An antibody Fv against a bacterial pathogenicity locus protein

The surface this antibody covers is made of short helices and the loops between them, where small and hydrophobic side chains lie among several arginines and a few acidic residues. It belongs to a bacterial protein annotated as a pathogenicity locus. All structures here are models, and every gain, loss or tie in binding is computed rather than measured.

The target sequence is: MTTESRSADRALRSLQSLPGIGPSLAADLARLGFREPEDLAGQDGLTLFRMLEAHTGLRQDPLVLDAFRCACHSASSLEHDKELIKPWVWARTRPSRMELALM

The starting heavy and light variable domains are: VH: QVKLVQSGAEVKKPGASVKVSCKASGYSFTRYPIAWVRQAPGQGLEWIGEILYLVDWTNYAQKFQGRATMTADTSTSTVYMELSSLRSEDTAVYYCARLATPAIKDAVWGQGTTVTVSS VL: DIQMTQSPSSLSASVGDRVTITCQASQDISKLLNWYQQKPGKAPKLLIYYASNLASGVPSRFSGSGSGTDYTFTISSLQPEDIATYYCQQYFKRPLTFGGGTKVEIK

Folding the sequences together gives this model.
């Protein structure tokens, strides 16, 4: 395993440290250019979700929006409300599919 | 310092293949998409595709599907783009680039590789 | 595919003039748009990313704005070294696509 290959493995595992980000979503974030948790600081989870839908050409599960919003919040602060590091909590303020379509 | 250094100019006959190399230094290239962009003489910029080693992923513009192949060699920090079944219309300068994204707030371009396809 | 329509294709202006170049995307690209400068024989150089952010080391006379489908690139006071071709490029959706370019010349 080369030095570059080990670096790639660490980067992908590092992304999975974000709440709601499993192996599949970590790979998606990498394809969109977000290689490590710090890259999500200051980013908007809705924008990431729209990029992913455009990138894949497929509607994504609304739970992915919740995960992206949670991950961006978690990446933006060292201290977190223990509820806001739970991806499913973000469903309470999730835009409807109709609202997403108008955007 | 981040650099992308490409292989030298190529002259090819129609029907041949060309393989251009792009050596990355100063950063961990396997975590970034590397794009290939070409520019025919006097023309604009055309995205060919990209490779991301991290997730073993390549993506080609439809125009180049079946003709372009991108690979990476992590031991040499080098990305390759091979274009087959060359035609005179493939005459161009070929660039590798790490393009900007919301998280990647700069861009790094190779110096370009001139590929000339003539009889 | 997202088509980027860039206008004008060429322009000629005097030193000190304000220059404006536009790009229109065929769909909303959420400000995921770069502007590049390319001088003859050279690779493109990033000037603006995310529609309006100035890249490191780029003079403040360059600026960008816009949202949705409509984007604008401005040189506030054209200088002789700004003779180049300028390209917009969206990075919202694959394949990544460029505008057709705007060649800027001095009168």
């Amino acid at each position: 395993m080369t030095t570059e290959s080990r670096s790639a493995d660490r980067a992908l595992r590092s992304l999975q440290s974000l709440p709601g980000i499993g192996p599949s979503l970590a790979a998606d974030l990498a394809r969109l250019g977000f290689r490590e948790p710090e890259d999500l600081a200051g980013q908007d989870g809705l924008t990431l979700f729209r990029m992913l839908e455009a990138h894949t050409g497929l509607r994504q599960d609304p739970l992915v929006l919740d995960a992206f919003r949670c991950a961006c919040h978690s990446a933006s602060s060292l201290e977190h409300d223990k509820e806001l590091i739970k991806p499913w909590v973000w469903a309470r303020t999730r835009p409807s599919r109709m609202e997403l379509a108008l955007m | 310092q981040v650099k992308l250094v490409q292989s030298g100019a190529e002259v090819k006959k129609p029907g041949a293949s060309v393989k251009v190399s792009c050596k990355a230094s100063g950063y961990s290239f396997t975590r970034y998409p590397i794009a290939w962009v070409r520019q025919a003489p006097g023309q604009g910029l055309e995205w060919i595709g990209e490779i991301l080693y991290l997730v073993d992923w390549t993506n080609y513009a439809q125009k180049f599907q079946g003709r372009a192949t991108m690979t990476a060699d992590t031991s040499t920090s080098t990305v390759y783009m091979e274009l087959s079944s060359l035609r005179s219309e493939d005459t161009a300068v070929y660039y590798c680039a790490r393009l900007a994204t919301p998280a990647i707030k700069d861009a790094v371009w190779g110096q370009g590789t001139t590929v000339t396809v003539s009889s | 595919d997202i088509q980027m329509t860039q206008s004008p294709s060429s322009l000629s202006a005097s030193v000190g003039d304000r220059v404006t170049i536009t790009c229109q995307a065929s769909q909303d690209i959420s400000k995921l748009l770069n502007w590049y400068q390319q001088k003859p024989g050279k690779a493109p150089k990033l000037l603006i990313y995310y529609a309006s952010n100035l890249a490191s080391g780029v003079p403040s006379r360059f600026s960008g704005s816009g949202s949705g489908t409509d984007y604008t690139f401005t040189i506030s006071s054209l200088q002789p070294e700004d003779i180049a071709t300028y390209y917009c490029q969206q990075y919202f959706k694959r394949p990544l696509t460029f505008g057709g370019g705007t060649k800027v010349e001095i009168k």

Numbering runs sequentially along each chain rather than following an antibody scheme. Binder residues are marked heavy or light, and all others belong to the target.

The first round tests heavy P102F, in CDR-H3, where the proline rests against target F34. When this substitution enters the starting design, predicted binding declines. The phenylalanine keeps F34, reaches Q43, T47, L48 and M51, and forms a backbone hydrogen bond to Q43. These added contacts do not explain the decline, though the loop may depend on the rigidity of proline. The proline stays.

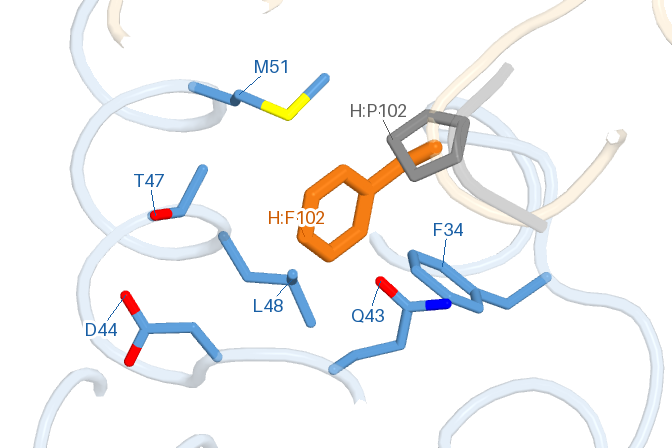
Heavy P102F near target F34, Q43, T47, L48 and M51, with the old side chain gray, the new one orange and target residues blue. These views use one predicted model apiece and draw its polar contacts as dashes; a bond that most other predictions lack is treated as absent in the text.

Heavy T30H replaces a CDR-H1 threonine that lies against target E4 and hydrogen bonds to its backbone. This form is predicted to grip the target about as tightly as before. The histidine finds no lasting partner, and heavy F29 also leaves E4, suggesting that these contacts contribute little. Here, as after every tie, the substitution is set aside.

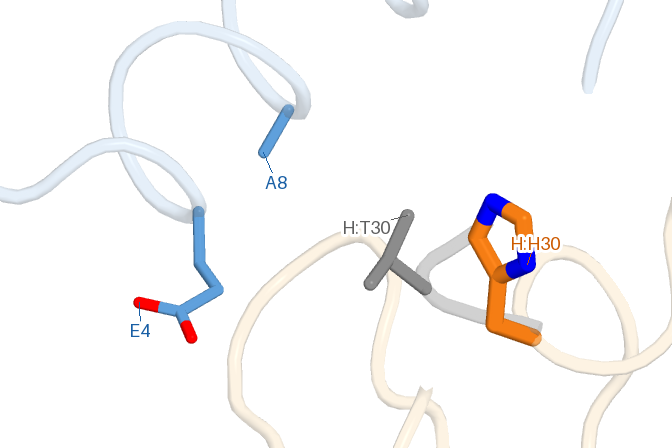
Heavy T30H with target E4 and A8.

In CDR-H2, heavy W57 lies against target R31 and H55. Given heavy W57F, the variant is expected to roughly equal the best design so far. Phenylalanine reaches both residues, so the smaller aromatic ring appears sufficient.

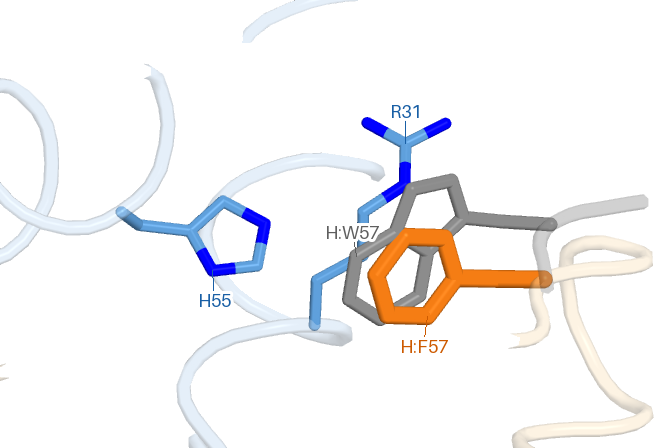
Heavy W57F with target R31 and H55.

Heavy I104Y changes a CDR-H3 residue that only grazes target G33 and R35. The computed verdict is that it makes little difference. Tyrosine lies along R35 and hydrogen bonds to R35 and D39, while light F92 loses contact with M51. The new bonds may merely replace those the polar groups would make with water.

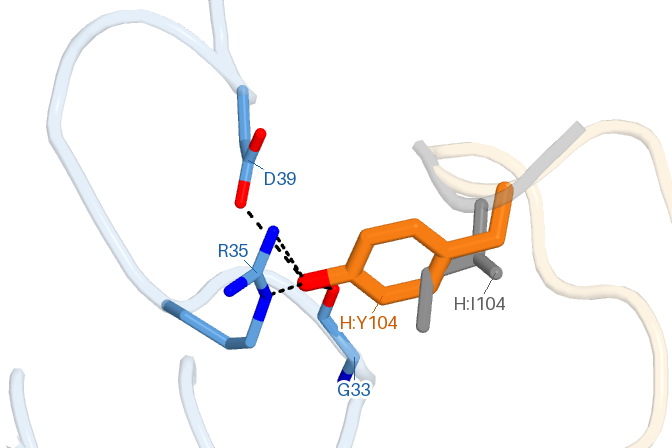
Heavy I104Y with target G33, R35 and D39.

Heavy F29K removes a CDR-H1 ring that touches target E4. With this substitution, predicted binding holds steady. The lysine makes no persistent contact despite the nearby glutamate, a reminder that opposite charges need not pair.

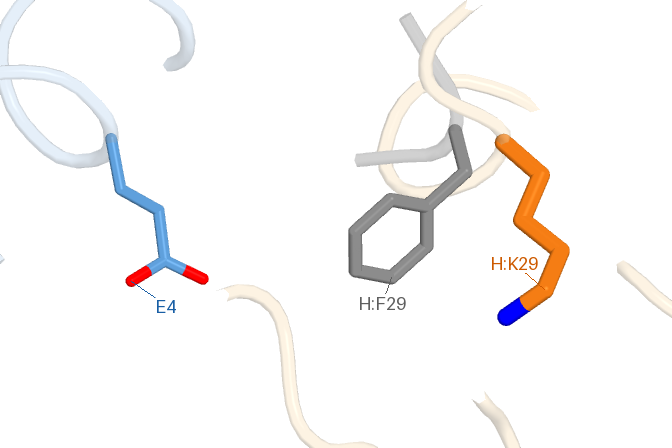
Heavy F29K with target E4.

The next round combines heavy Y32W with light D28S/F92N. Heavy Y32 lies against target R35 and hydrogen bonds to it, light D28 forms a salt bridge with R50, and light F92 covers R50, M51 and A54. This form is predicted to grip far less tightly and is dropped. The model cannot place it reliably on the target. Losing the hydroxyl, the charge or the hydrophobic ring could each matter, and this round cannot separate them.

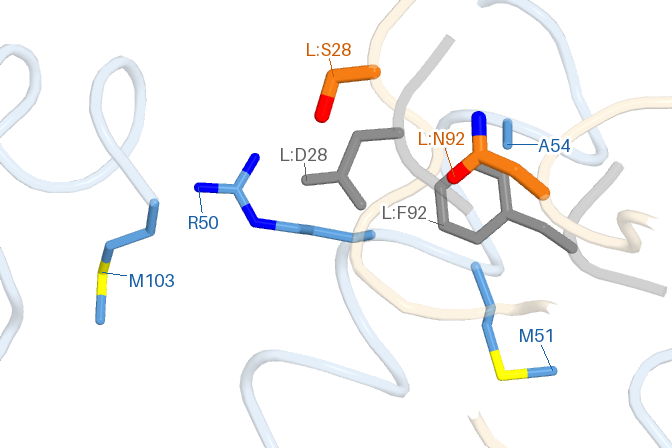
Light D28S/F92N with target R50, M51, A54 and M103.

Heavy L54I/I104V comes together with light S30N. Heavy L54 nestles among target A8, L12 and A30, whereas heavy I104 skims G33 and R35 and light S30 skims R50. Given these substitutions, the variant is expected to match the best design so far. The isoleucine only brushes A8 and A11, the valine remains peripheral, and the asparagine hydrogen bonds to R50. A loss and a gain may cancel, or each may be small.

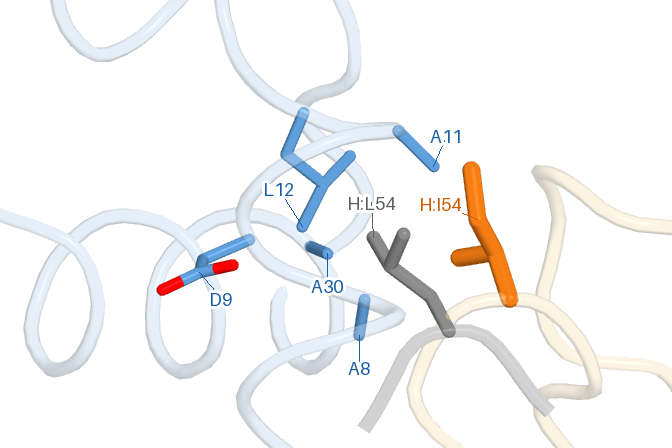
Heavy L54I with target A8, D9, A11, L12 and A30.

Heavy R31K/Y53F/V55I alters CDR-H1 and CDR-H2. Heavy R31 touches target S7 and A11 and forms a salt bridge with E36, heavy Y53 grazes S5, and heavy V55 meets target A27 and R31. The combination is computed to be detrimental and is discarded. Its position on the target is uncertain, so no new contacts can be described. Lysine's shorter reach or isoleucine's extra bulk might be responsible, but no substitution is isolated.

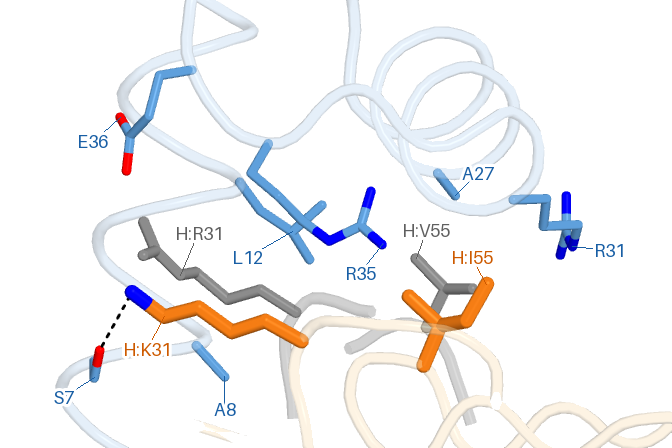
Heavy R31K/V55I with target S7, A8, L12, A27, R31, R35 and E36.

Heavy T101, in CDR-H3, makes only glancing contact with target L32 and G33. When heavy T101N is introduced, modelled binding stays about the same. The asparagine hydrogen bonds to the backbone of target L32, which perhaps just repays the cost of shedding water from its amide.

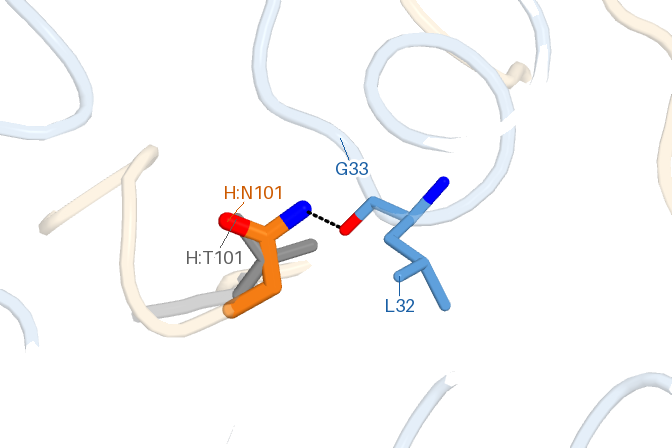
Heavy T101N with target L32 and G33.

Light F92K changes only the CDR-L3 ring that covers target R50, M51 and A54. This form is predicted to hold the target far less tightly and is rejected. No dependable bound structure emerges. Lysine would remove hydrophobic cover from M51 and A54 and bring a positive charge near R50. Together with the earlier variant containing light F92N, this suggests that the site needs a nonpolar side chain.

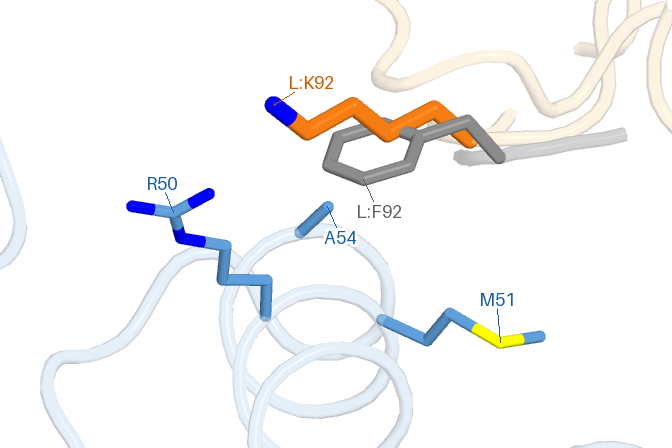
Light F92K with target R50, M51 and A54.

Heavy P33K replaces a CDR-H1 proline that scarcely reaches target A30 and R31. The variant is expected to surpass the starting design, and it becomes the best design so far. Lysine hydrogen bonds to the backbone of target R31, something proline has no donor for. Heavy T101 gains contact with G33 and heavy P102 with M51, but both shifts also appear in tied variants, making the lysine's own bond the likelier cause.

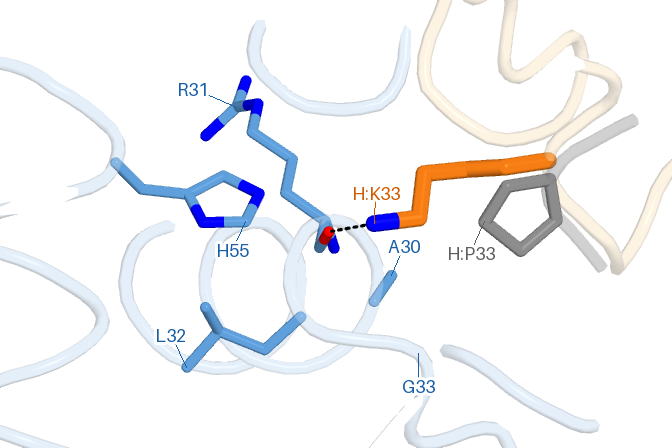
Heavy P33K with target A30, R31, L32, G33 and H55.

In this new background, heavy V55 sits against target L12 and A27. Heavy V55H is computed to be strongly detrimental, so valine remains. The variant has no trustworthy placement on the target. A larger, polar ring probably fits this hydrophobic spot poorly, and crowding would also be consistent with the earlier variant containing heavy V55I.

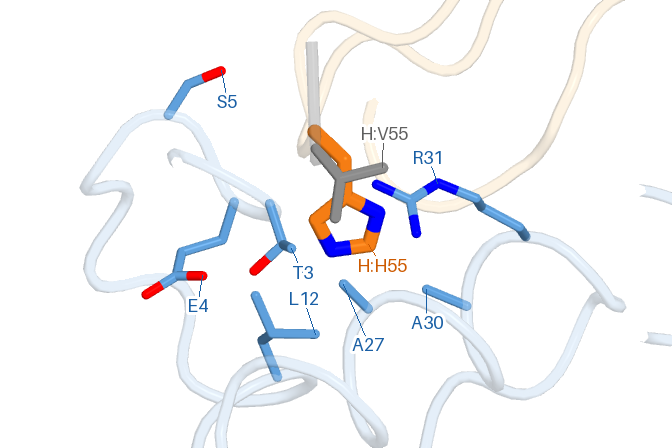
Heavy V55H, laid onto the earlier design's pose, with target T3, E4, S5, L12, A27, A30 and R31.

Light R94, in CDR-L3, leans on target H55. When light R94L is introduced, predicted binding improves greatly, and the substitution is carried forward. Leucine keeps the H55 contact, its backbone hydrogen bonds to the backbone of A54, and the backbone of light Y91 now bonds to H55. Removing a positive charge near an arginine-rich surface may let the loop settle closer.

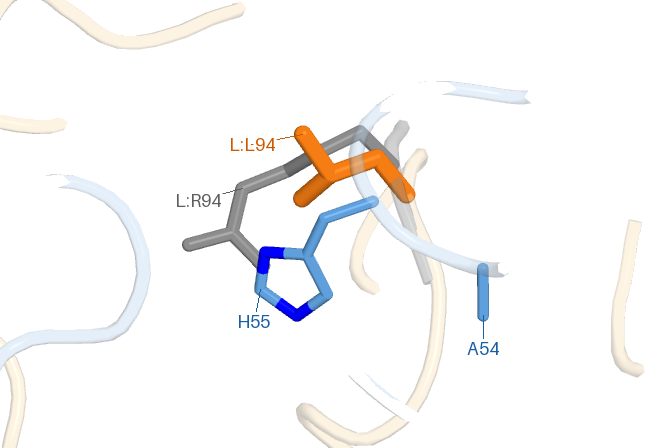
Light R94L with target A54 and H55.

Heavy S28D/L52V is next tested with light S30Y. At this stage heavy S28 has no stable partner, heavy L52 touches target A30, and light S30 grazes T47 and R50. This form is predicted to grip more tightly, and all three substitutions are kept. The aspartate hydrogen bonds to S7, the valine only skims target A30 and R31, and the tyrosine lies against R50. Heavy R31 gives up its salt bridge with E36, moves away from the like charge of R35 and hydrogen bonds to S7. Aspartate accepts hydrogen bonds well and aromatic rings suit arginine, but the credit belongs to the set.

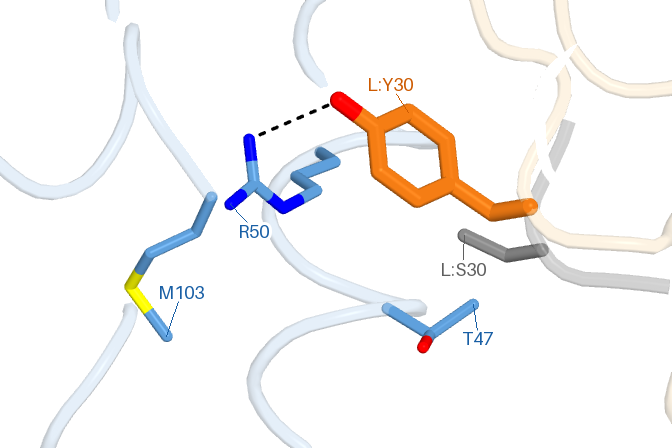
Light S30Y with target T47, R50 and M103.

Heavy Y53R changes a CDR-H2 residue now in faint contact with target A8. Given this substitution, the variant is expected to bind about as well as the best design so far. Arginine establishes no steady contact, suggesting that this side chain lies largely outside the interface.

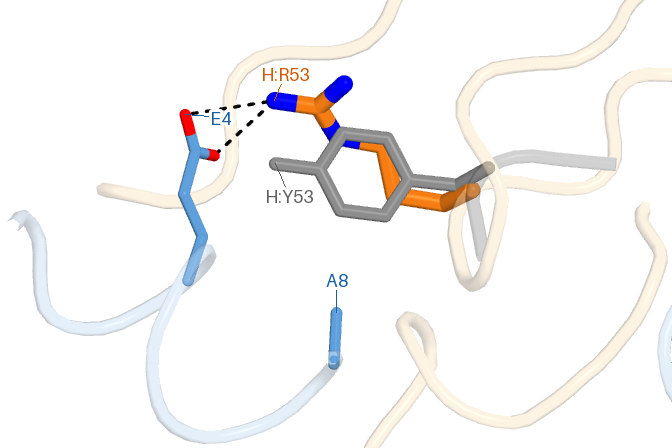
Heavy Y53R with target E4 and A8.

Light L32S shortens a CDR-L1 side chain that rests on target M51. Its computed effect is inconsequential. Serine hardly reaches M51, but light Y91 takes up contact with the methionine and may compensate.

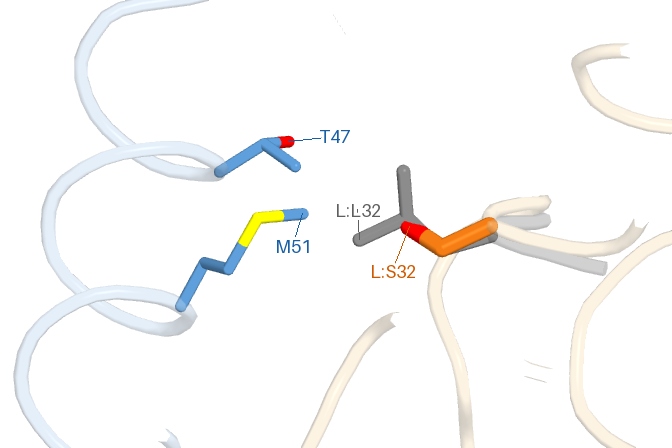
Light L32S with target T47 and M51.

The best design overall carries heavy S28D/P33K/L52V and light S30Y/R94L. It is predicted to bind far better than the starting design, with a confidently modelled interface.

Its sequences are: VH: QVKLVQSGAEVKKPGASVKVSCKASGYDFTRYKIAWVRQAPGQGLEWIGEIVYLVDWTNYAQKFQGRATMTADTSTSTVYMELSSLRSEDTAVYYCARLATPAIKDAVWGQGTTVTVSS VL: DIQMTQSPSSLSASVGDRVTITCQASQDIYKLLNWYQQKPGKAPKLLIYYASNLASGVPSRFSGSGSGTDYTFTISSLQPEDIATYYCQQYFKLPLTFGGGTKVEIK

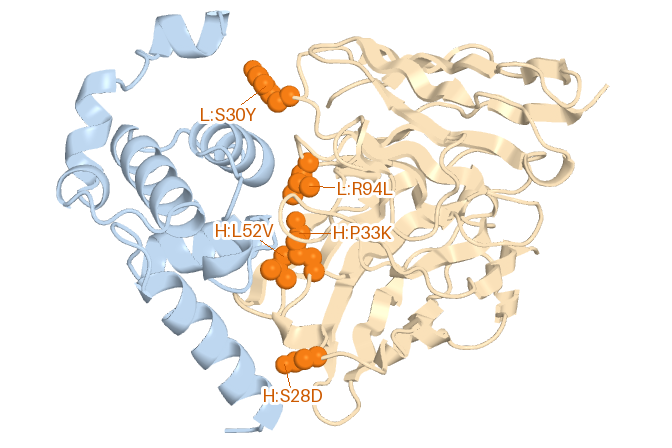
The final complex, with the target pale blue, the binder pale orange and side chains that differ from the start shown as orange spheres.

The predictions favor a binder whose CDR-L3 lies closely along target R50, M51, A54 and H55, with phenylalanine at light 92 and leucine rather than arginine at light 94. In the heavy chain they favor lysine at 33 to reach the backbone of target R31, a small hydrophobic residue at 55 against L12 and A27, and proline at 102 beside F34. Aspartate at heavy 28 and tyrosine at light 30 are supported only as a set with valine at heavy 52. Heavy R31, heavy Y32 and light D28 are prudent to retain, although none is tested alone.

The changes to avoid, by these predictions, are a charged or polar residue at light 92, a bulky polar one at heavy 55 and a large aromatic one at heavy 102. Heavy 29, 30, 53, 57, 101 and 104 and light 32 tolerate the single substitutions tried, and extra hydrogen bonds from heavy 101 or 104 bring no predicted gain.